Side-chain chemistry of a minibinder for methionyl-tRNA formyltransferase

This site on methionyl-tRNA formyltransferase from Actinomycetota posed a mixed chemical problem. Its strands offered backbone groups in need of hydrogen-bond partners, its helices carried nonpolar patches, and charged side chains lay alongside both. A 66-residue minibinder met this surface with two helices, a strand and a long loop. All structures and outcomes here were computed, and remain unverified predictions.

Target sequence: MALVVTQPDKPSGRNRRLASPPVKAVAQAQNIPVAQPPTLKDEDFRETIIGLDADVGVVFAYGKLIPQWLLDTPKHGIINVHPSLLPRWRGAAPIQRPIMEGDKVTGVTIMQMVMELDAGDILLQQRLSVEPDDTTGTLAQRLADIAAELVVETLDRIEDGTVERVSQDESGVTYARKITDEDAAIVWKRPAQSILDQVRGLNPKPGAHTIARDILLKVWRVSAAPEIENGEPGIIVHIDPNKGPFVATESTPLLLEEVQPANKKKMSGAEFVRGYRLRVGDRLG

Starting binder sequence: MKYLFYYIYEKLKALLKKYPNAKIIIFGDGSSKGDNGSSGFPDFLDEEISEEELKELIAEQDEKYK

Each candidate was made from the best design so far, called the current lead, and compared with it.

The first candidate carried K13F, and predicted binding to the target rose. In the binder's first helix, Lys13 had only grazed target Gln30. Phe13 lay against the target's Met1, Val4, Val23, Val26, Ala27 and Ile32, a nonpolar cluster that probably suited a ring better than a charged amine. The binder also shifted its pose, so the gain may not have been purely local. This candidate became the current lead.

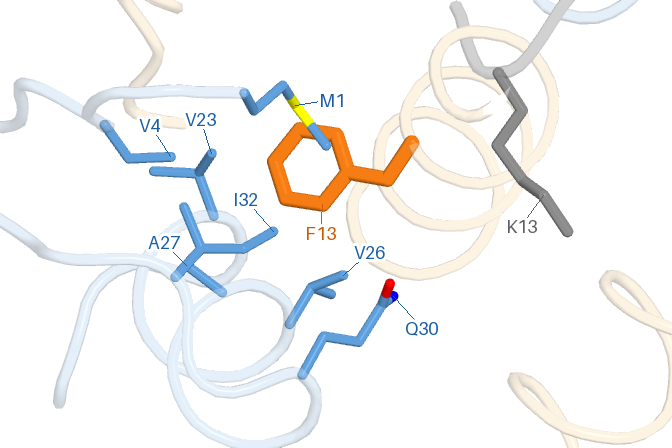
K13F, with the old binder laid onto the new pose, showing the old side chain in gray, the new in orange, and target residues including Val4, Val26 and Ile32 in blue. Only one of the repeated predictions is pictured each time, with dashes for its possible hydrogen bonds; some don't hold up in repeat predictions, and the text doesn't count them.

The I8V+F41W+L45D variant formed a tighter predicted complex than the current lead. In the binder's loop, Phe41 had sat among target Phe60, Val81, Pro83, Ile95, Leu143 and Ala144. Trp41 stayed in that pocket, also reached target Ala61 and Ala147, and hydrogen-bonded to the backbone of Val81, which a phenyl ring cannot do. Binder Val8 kept the isoleucine's contacts with target Phe60 and Ala144, while position 45 had no steady partner before or after. Tryptophan offered a plausible explanation, but no edit was tested alone. All three were carried forward.

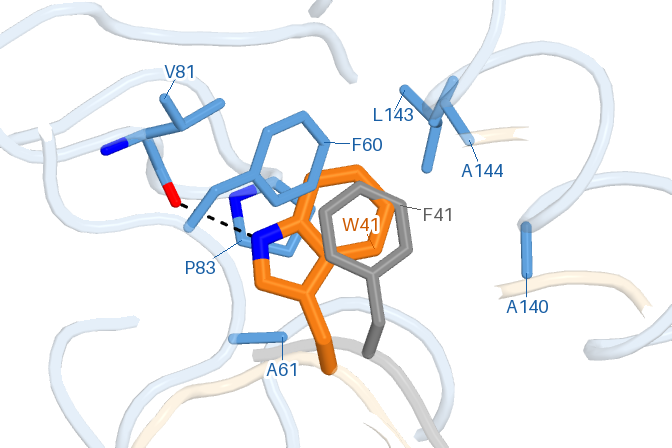
F41W among target Phe60, Val81, Pro83 and Leu143.

Y19F made the binder bind no differently in the model, and the current lead stayed. Binder Tyr19, just past the first helix, had hydrogen-bonded to target Asp156 and the backbone of Val152. Phe19 lost those bonds but rested against target Val152, Leu155, Asp156 and Glu159. A hydroxyl gives up bonds to water on binding, so its net contribution may have been small.

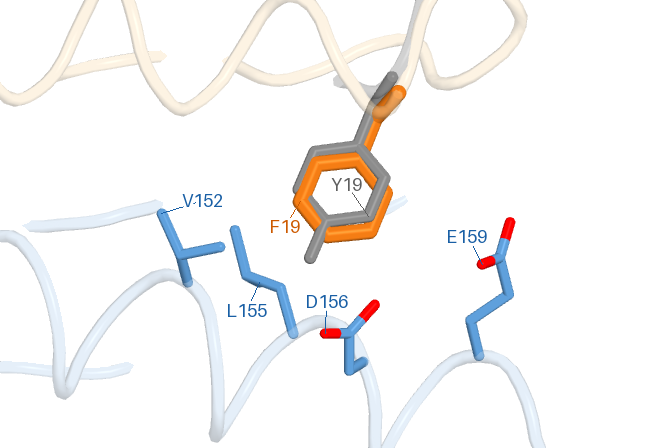
Y19F beside target Val152, Leu155, Asp156 and Glu159.

With K17N, predicted binding held steady. Lys17, in the binder's first helix, had only brushed target Gln30, and the shorter asparagine found no lasting partner. There seemed to be little to lose in this setting, and the edit was not kept.

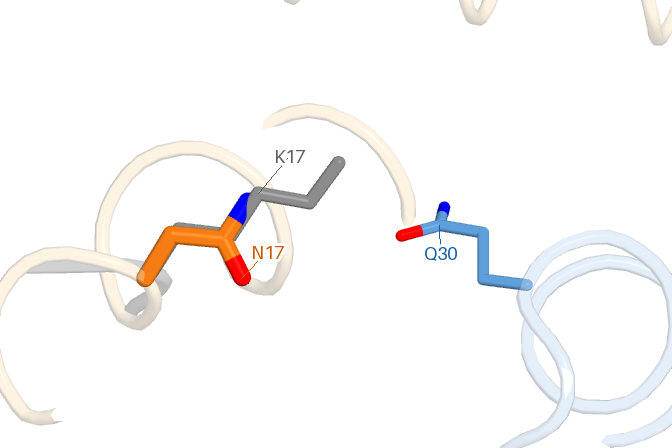
K17N near target Gln30.

The D29W variant was predicted to bind about as tightly as the current lead. Binder Asp29, just beyond the strand, had touched target Gln7 and made backbone hydrogen bonds with Val23 and Ala61. Trp29 kept the bond to target Ala61, made one to Thr6 and lay against Pro21 and Pro22. The exchange of contacts apparently came out even, and Asp29 was retained.

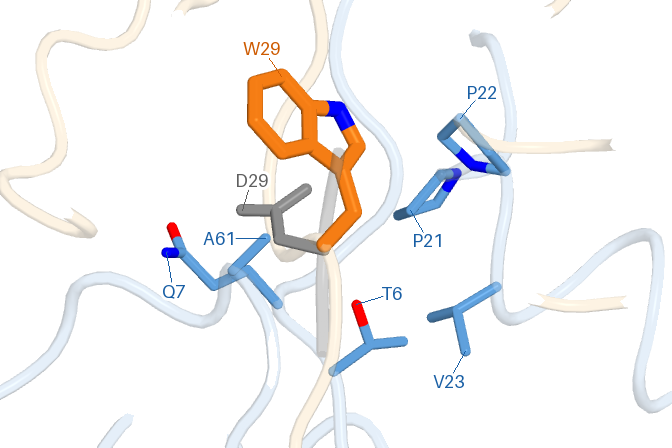
D29W with target Thr6, Gln7, Pro21, Pro22 and Ala61.

K33D left the binder's expected affinity about the same. In the binder's loop, Lys33 had leaned on target Ser12, whereas Asp33 formed a salt bridge with target Lys10. Water competes strongly for charges on a loop, which may explain why the new pair brought no clear benefit. The current lead was unchanged.

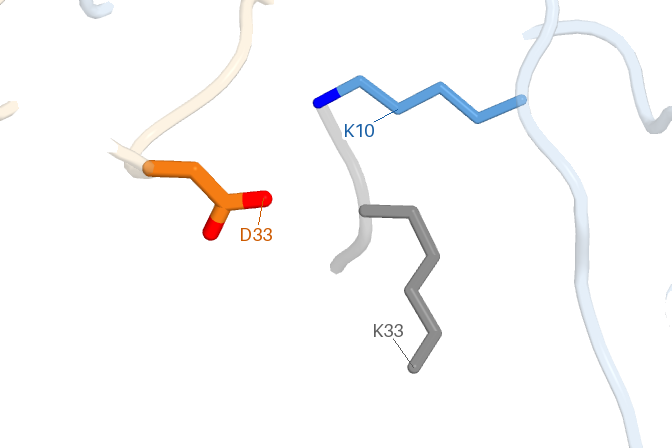
K33D near target Lys10, with the old binder laid onto the new pose.

When K23H was tried, modelled binding held level. On the binder's strand, His23 preserved the lysine's contact with target Ala54 and its backbone bonds to Asp55, and added hydrogen bonds to the backbone of target Leu52 and Asp53. The shared main-chain pairing probably mattered more than these additions. Lys23 stayed.

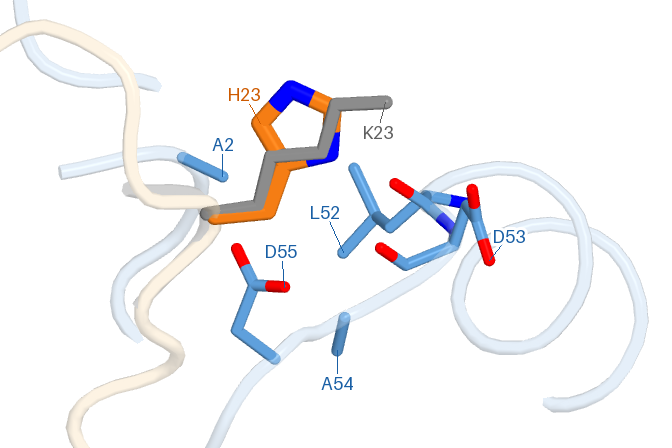
K23H alongside target Leu52, Asp53, Ala54 and Asp55.

The complex with the I58V variant was computed to be about as tight as that of the current lead. Ile58, in the binder's second helix, had touched target Ala29 and Gln30, while valine, a carbon smaller, reached only Gln30. The lost contact appeared to be worth little, and the edit was set aside.

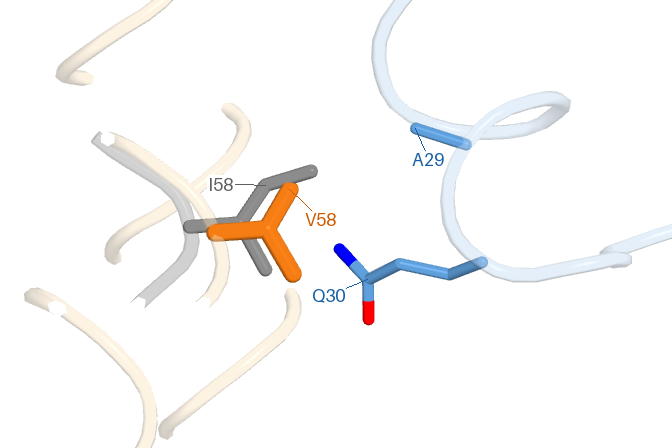
I58V facing target Ala29 and Gln30.

K23L+F27Y+D43E made the binder bind far worse, by prediction. Binder Phe27 had been enclosed by target Val5, Val59, Tyr62, Ile66, Leu70 and Ile78, with its backbone paired to Val58 and Phe60. Tyr27 lay outside that pocket, touching target Gln7 and pairing with Ala61. Binder Leu23 now paired with target Val56 and Val58, the former partners of binder Ile25, suggesting that the strand had slipped by two residues. In the loop, binder Glu43 lost the backbone bond that Asp43 had made to target Lys205.

One reading is that the largely nonpolar pocket could not accommodate the tyrosine hydroxyl. Leucine at binder position 23 could also have encouraged the new alignment, and the effects were never separated. None of these edits was kept.

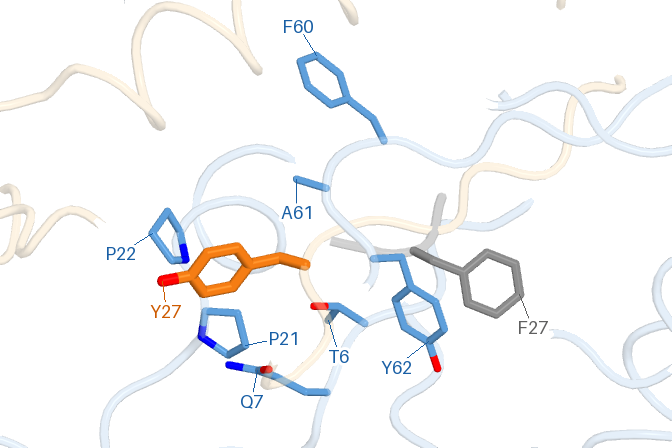
F27Y with target Gln7, Phe60, Ala61 and Tyr62, the old binder laid onto the new pose.

With E10A, predicted binding rose. Glu10, in the binder's first helix, had lain against target Val26 and hydrogen-bonded to Gln30. Ala10 scarcely reached Val26, and binder Lys17 took up a hydrogen bond to Gln30. Removing a carboxylate from beside a nonpolar patch may have lowered the cost of shedding water, and alanine also favors a helix. On either reading, a residue could help while touching less of the target. This candidate became the current lead.

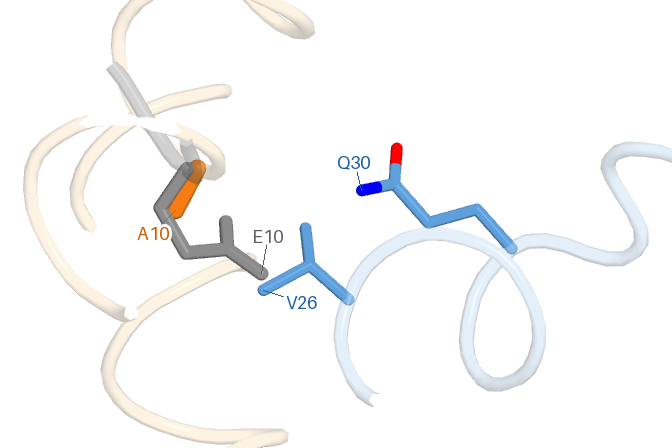
E10A next to target Val26 and Gln30.

The I24V variant was expected to bind as tightly as the current lead. On the binder's strand, Val24 still touched target Val56 and paired with Ala2, though the backbone bond to Leu3 was lost. Both side chains are beta-branched and suit a strand, which probably made the swap tolerable. Ile24 remained.

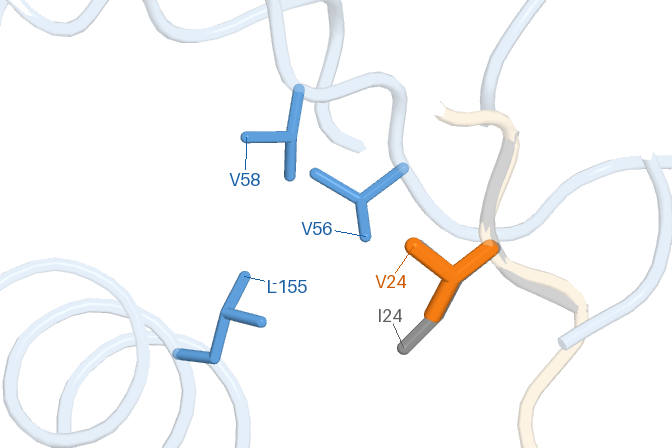
I24V with target Val56, Val58 and Leu155.

Y6F+K11Q+K17S, all in the first helix, weakened the binder's predicted hold on the target. Binder Phe6 kept the tyrosine's contacts with target Pro22 and Ala25. Binder Lys11 had formed salt bridges with target Asp145 and Glu149, but neutral Gln11 retained only a contact with Ala148. Binder Ser17 lost the hydrogen bond to target Gln30. Leaving the acidic patch without its cation was a plausible cause, although no variant isolated it. Position 17 could not be excluded, since K17N had been tried before the bond to Gln30 formed. The current lead stood.

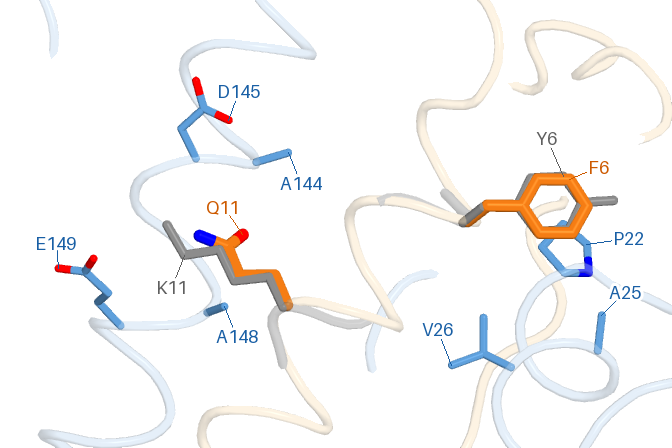
K11Q and Y6F with target Pro22, Ala25, Asp145 and Glu149.

When Y6R+F13W+D45Q was tried, modelled binding dropped. Binder Trp13 still met target Val4 and Ile32, but traded Met1, Val26 and Ala27 for Val23 and Gln30. Binder Arg6 kept target Pro22 and exchanged Ala25 for Val26, bringing a charge near nonpolar surface. Binder position 45 made only glancing contact in either form. The larger ring may have fitted the cluster less well than phenylalanine, but the other edits could have contributed. All three were discarded.

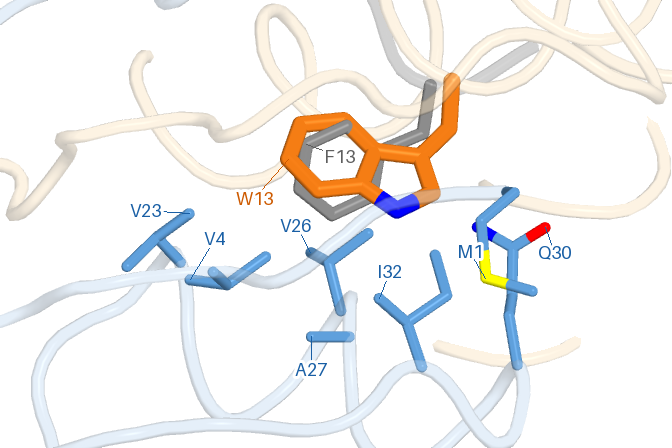
F13W among target Met1, Val4, Val23, Gln30 and Ile32.

The S39F variant matched the current lead in predicted affinity. In the binder's loop, Ser39 had touched target Ala61 and Tyr62, whereas Phe39 reached target Gly91, Ala92 and Leu117. The salt bridge from binder Glu48 to target Arg17 also disappeared. Gains and losses may have cancelled, and Ser39 was retained.

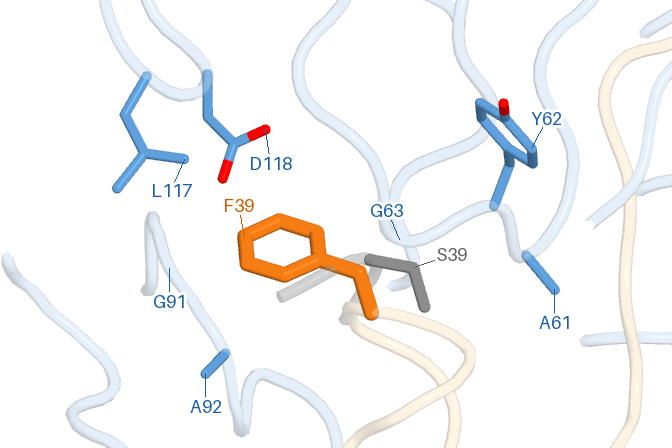
S39F with target Ala61, Tyr62, Gly91, Ala92 and Leu117.

L4V made no clear difference to computed binding. Leu4, early in the binder's first helix, had covered target Ala140 and Gln141, and the shorter valine touched only Gln141. This end of the helix seemed tolerant of a smaller side chain. The current lead stayed.

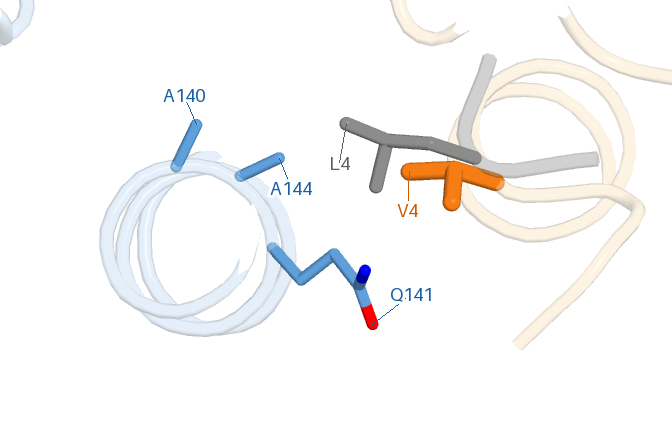
L4V beside target Ala140, Gln141 and Ala144.

With F5Y+I24L+G28A, predicted binding held steady. In the binder's first helix, Tyr5 kept target Pro22 but lost Ala61. On the binder's strand, Leu24 touched target Met1 in place of Val56, and the new methyl of binder Ala28 met target Val23. Both strand positions kept their backbone bonds, which may explain why the set was tolerated, though opposing effects could have been hidden. It was not carried forward.

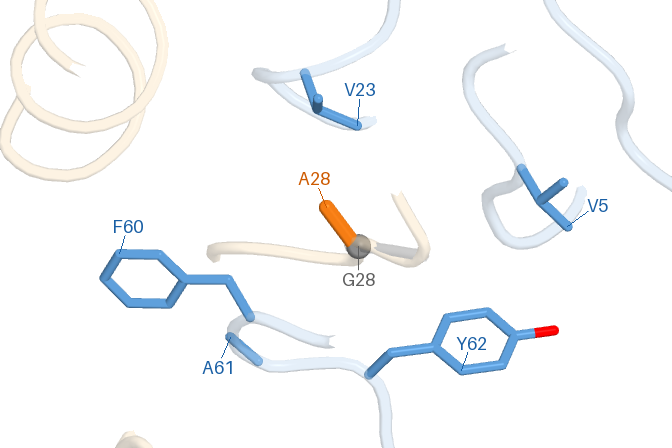
G28A near target Val5, Val23, Phe60 and Ala61.

The D35E variant was modelled as binding about as tightly as the current lead. Asp35, in the binder's loop, had formed a salt bridge with target Lys10, while the longer Glu35 merely skimmed target Lys178. As with K33D, pairing with target Lys10 appeared to count for little. The edit was not adopted.

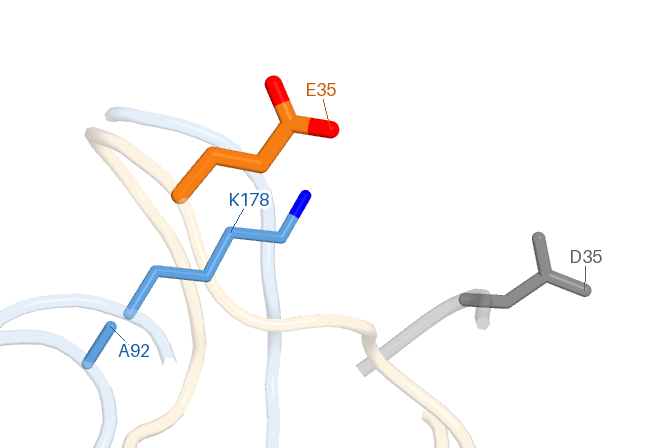
D35E with target Ala92 and Lys178, the old binder laid onto the new pose.

The best design overall carried I8V+E10A+K13F+F41W+L45D. It was predicted to bind far better than the starting design, and its interface was modelled with confidence.

Final binder sequence: MKYLFYYVYAKLFALLKKYPNAKIIIFGDGSSKGDNGSSGWPDFDDEEISEEELKELIAEQDEKYK

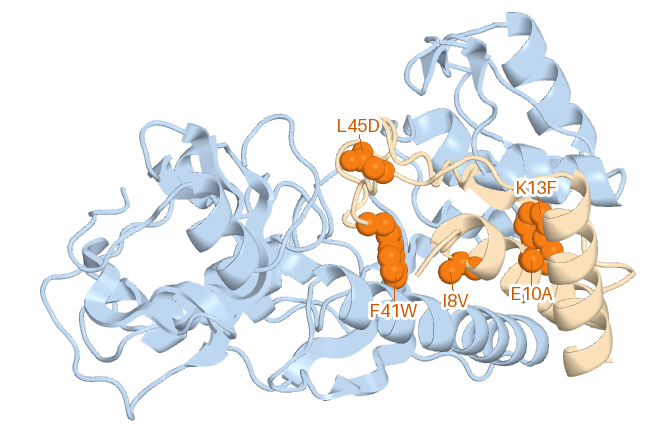
The whole final complex, with the target in pale blue, the binder in pale orange and the side chains that differ from the start as orange spheres.

The predictions favored a binder whose strand, from position 23 to 28, stayed in register with the target's backbone, with aromatic side chains filling the nonpolar pockets. Binder Phe13 suited the cluster around target Val4, Val26 and Ile32, and binder Phe27 occupied the pocket lined by target Val59, Leu70 and Ile78. Binder Trp41, introduced together with Val8 and Asp45, offered both bulk and a hydrogen-bond donor to the backbone of target Val81. On the binder's first helix, the favored design had a small, uncharged residue at position 10, Lys11 facing target Asp145 and Glu149, and Lys17 within reach of target Gln30.

The predictions disfavored the combinations that put tyrosine at binder position 27 and shifted the strand, removed the lysines at 11 and 17, or joined tryptophan at 13 with arginine at 6, although none of those losses was traced to a single edit. They were largely indifferent to salt bridges with target Lys10, to added rings at binder positions 29 and 39, and to modest trimming at 4, 24 and 58.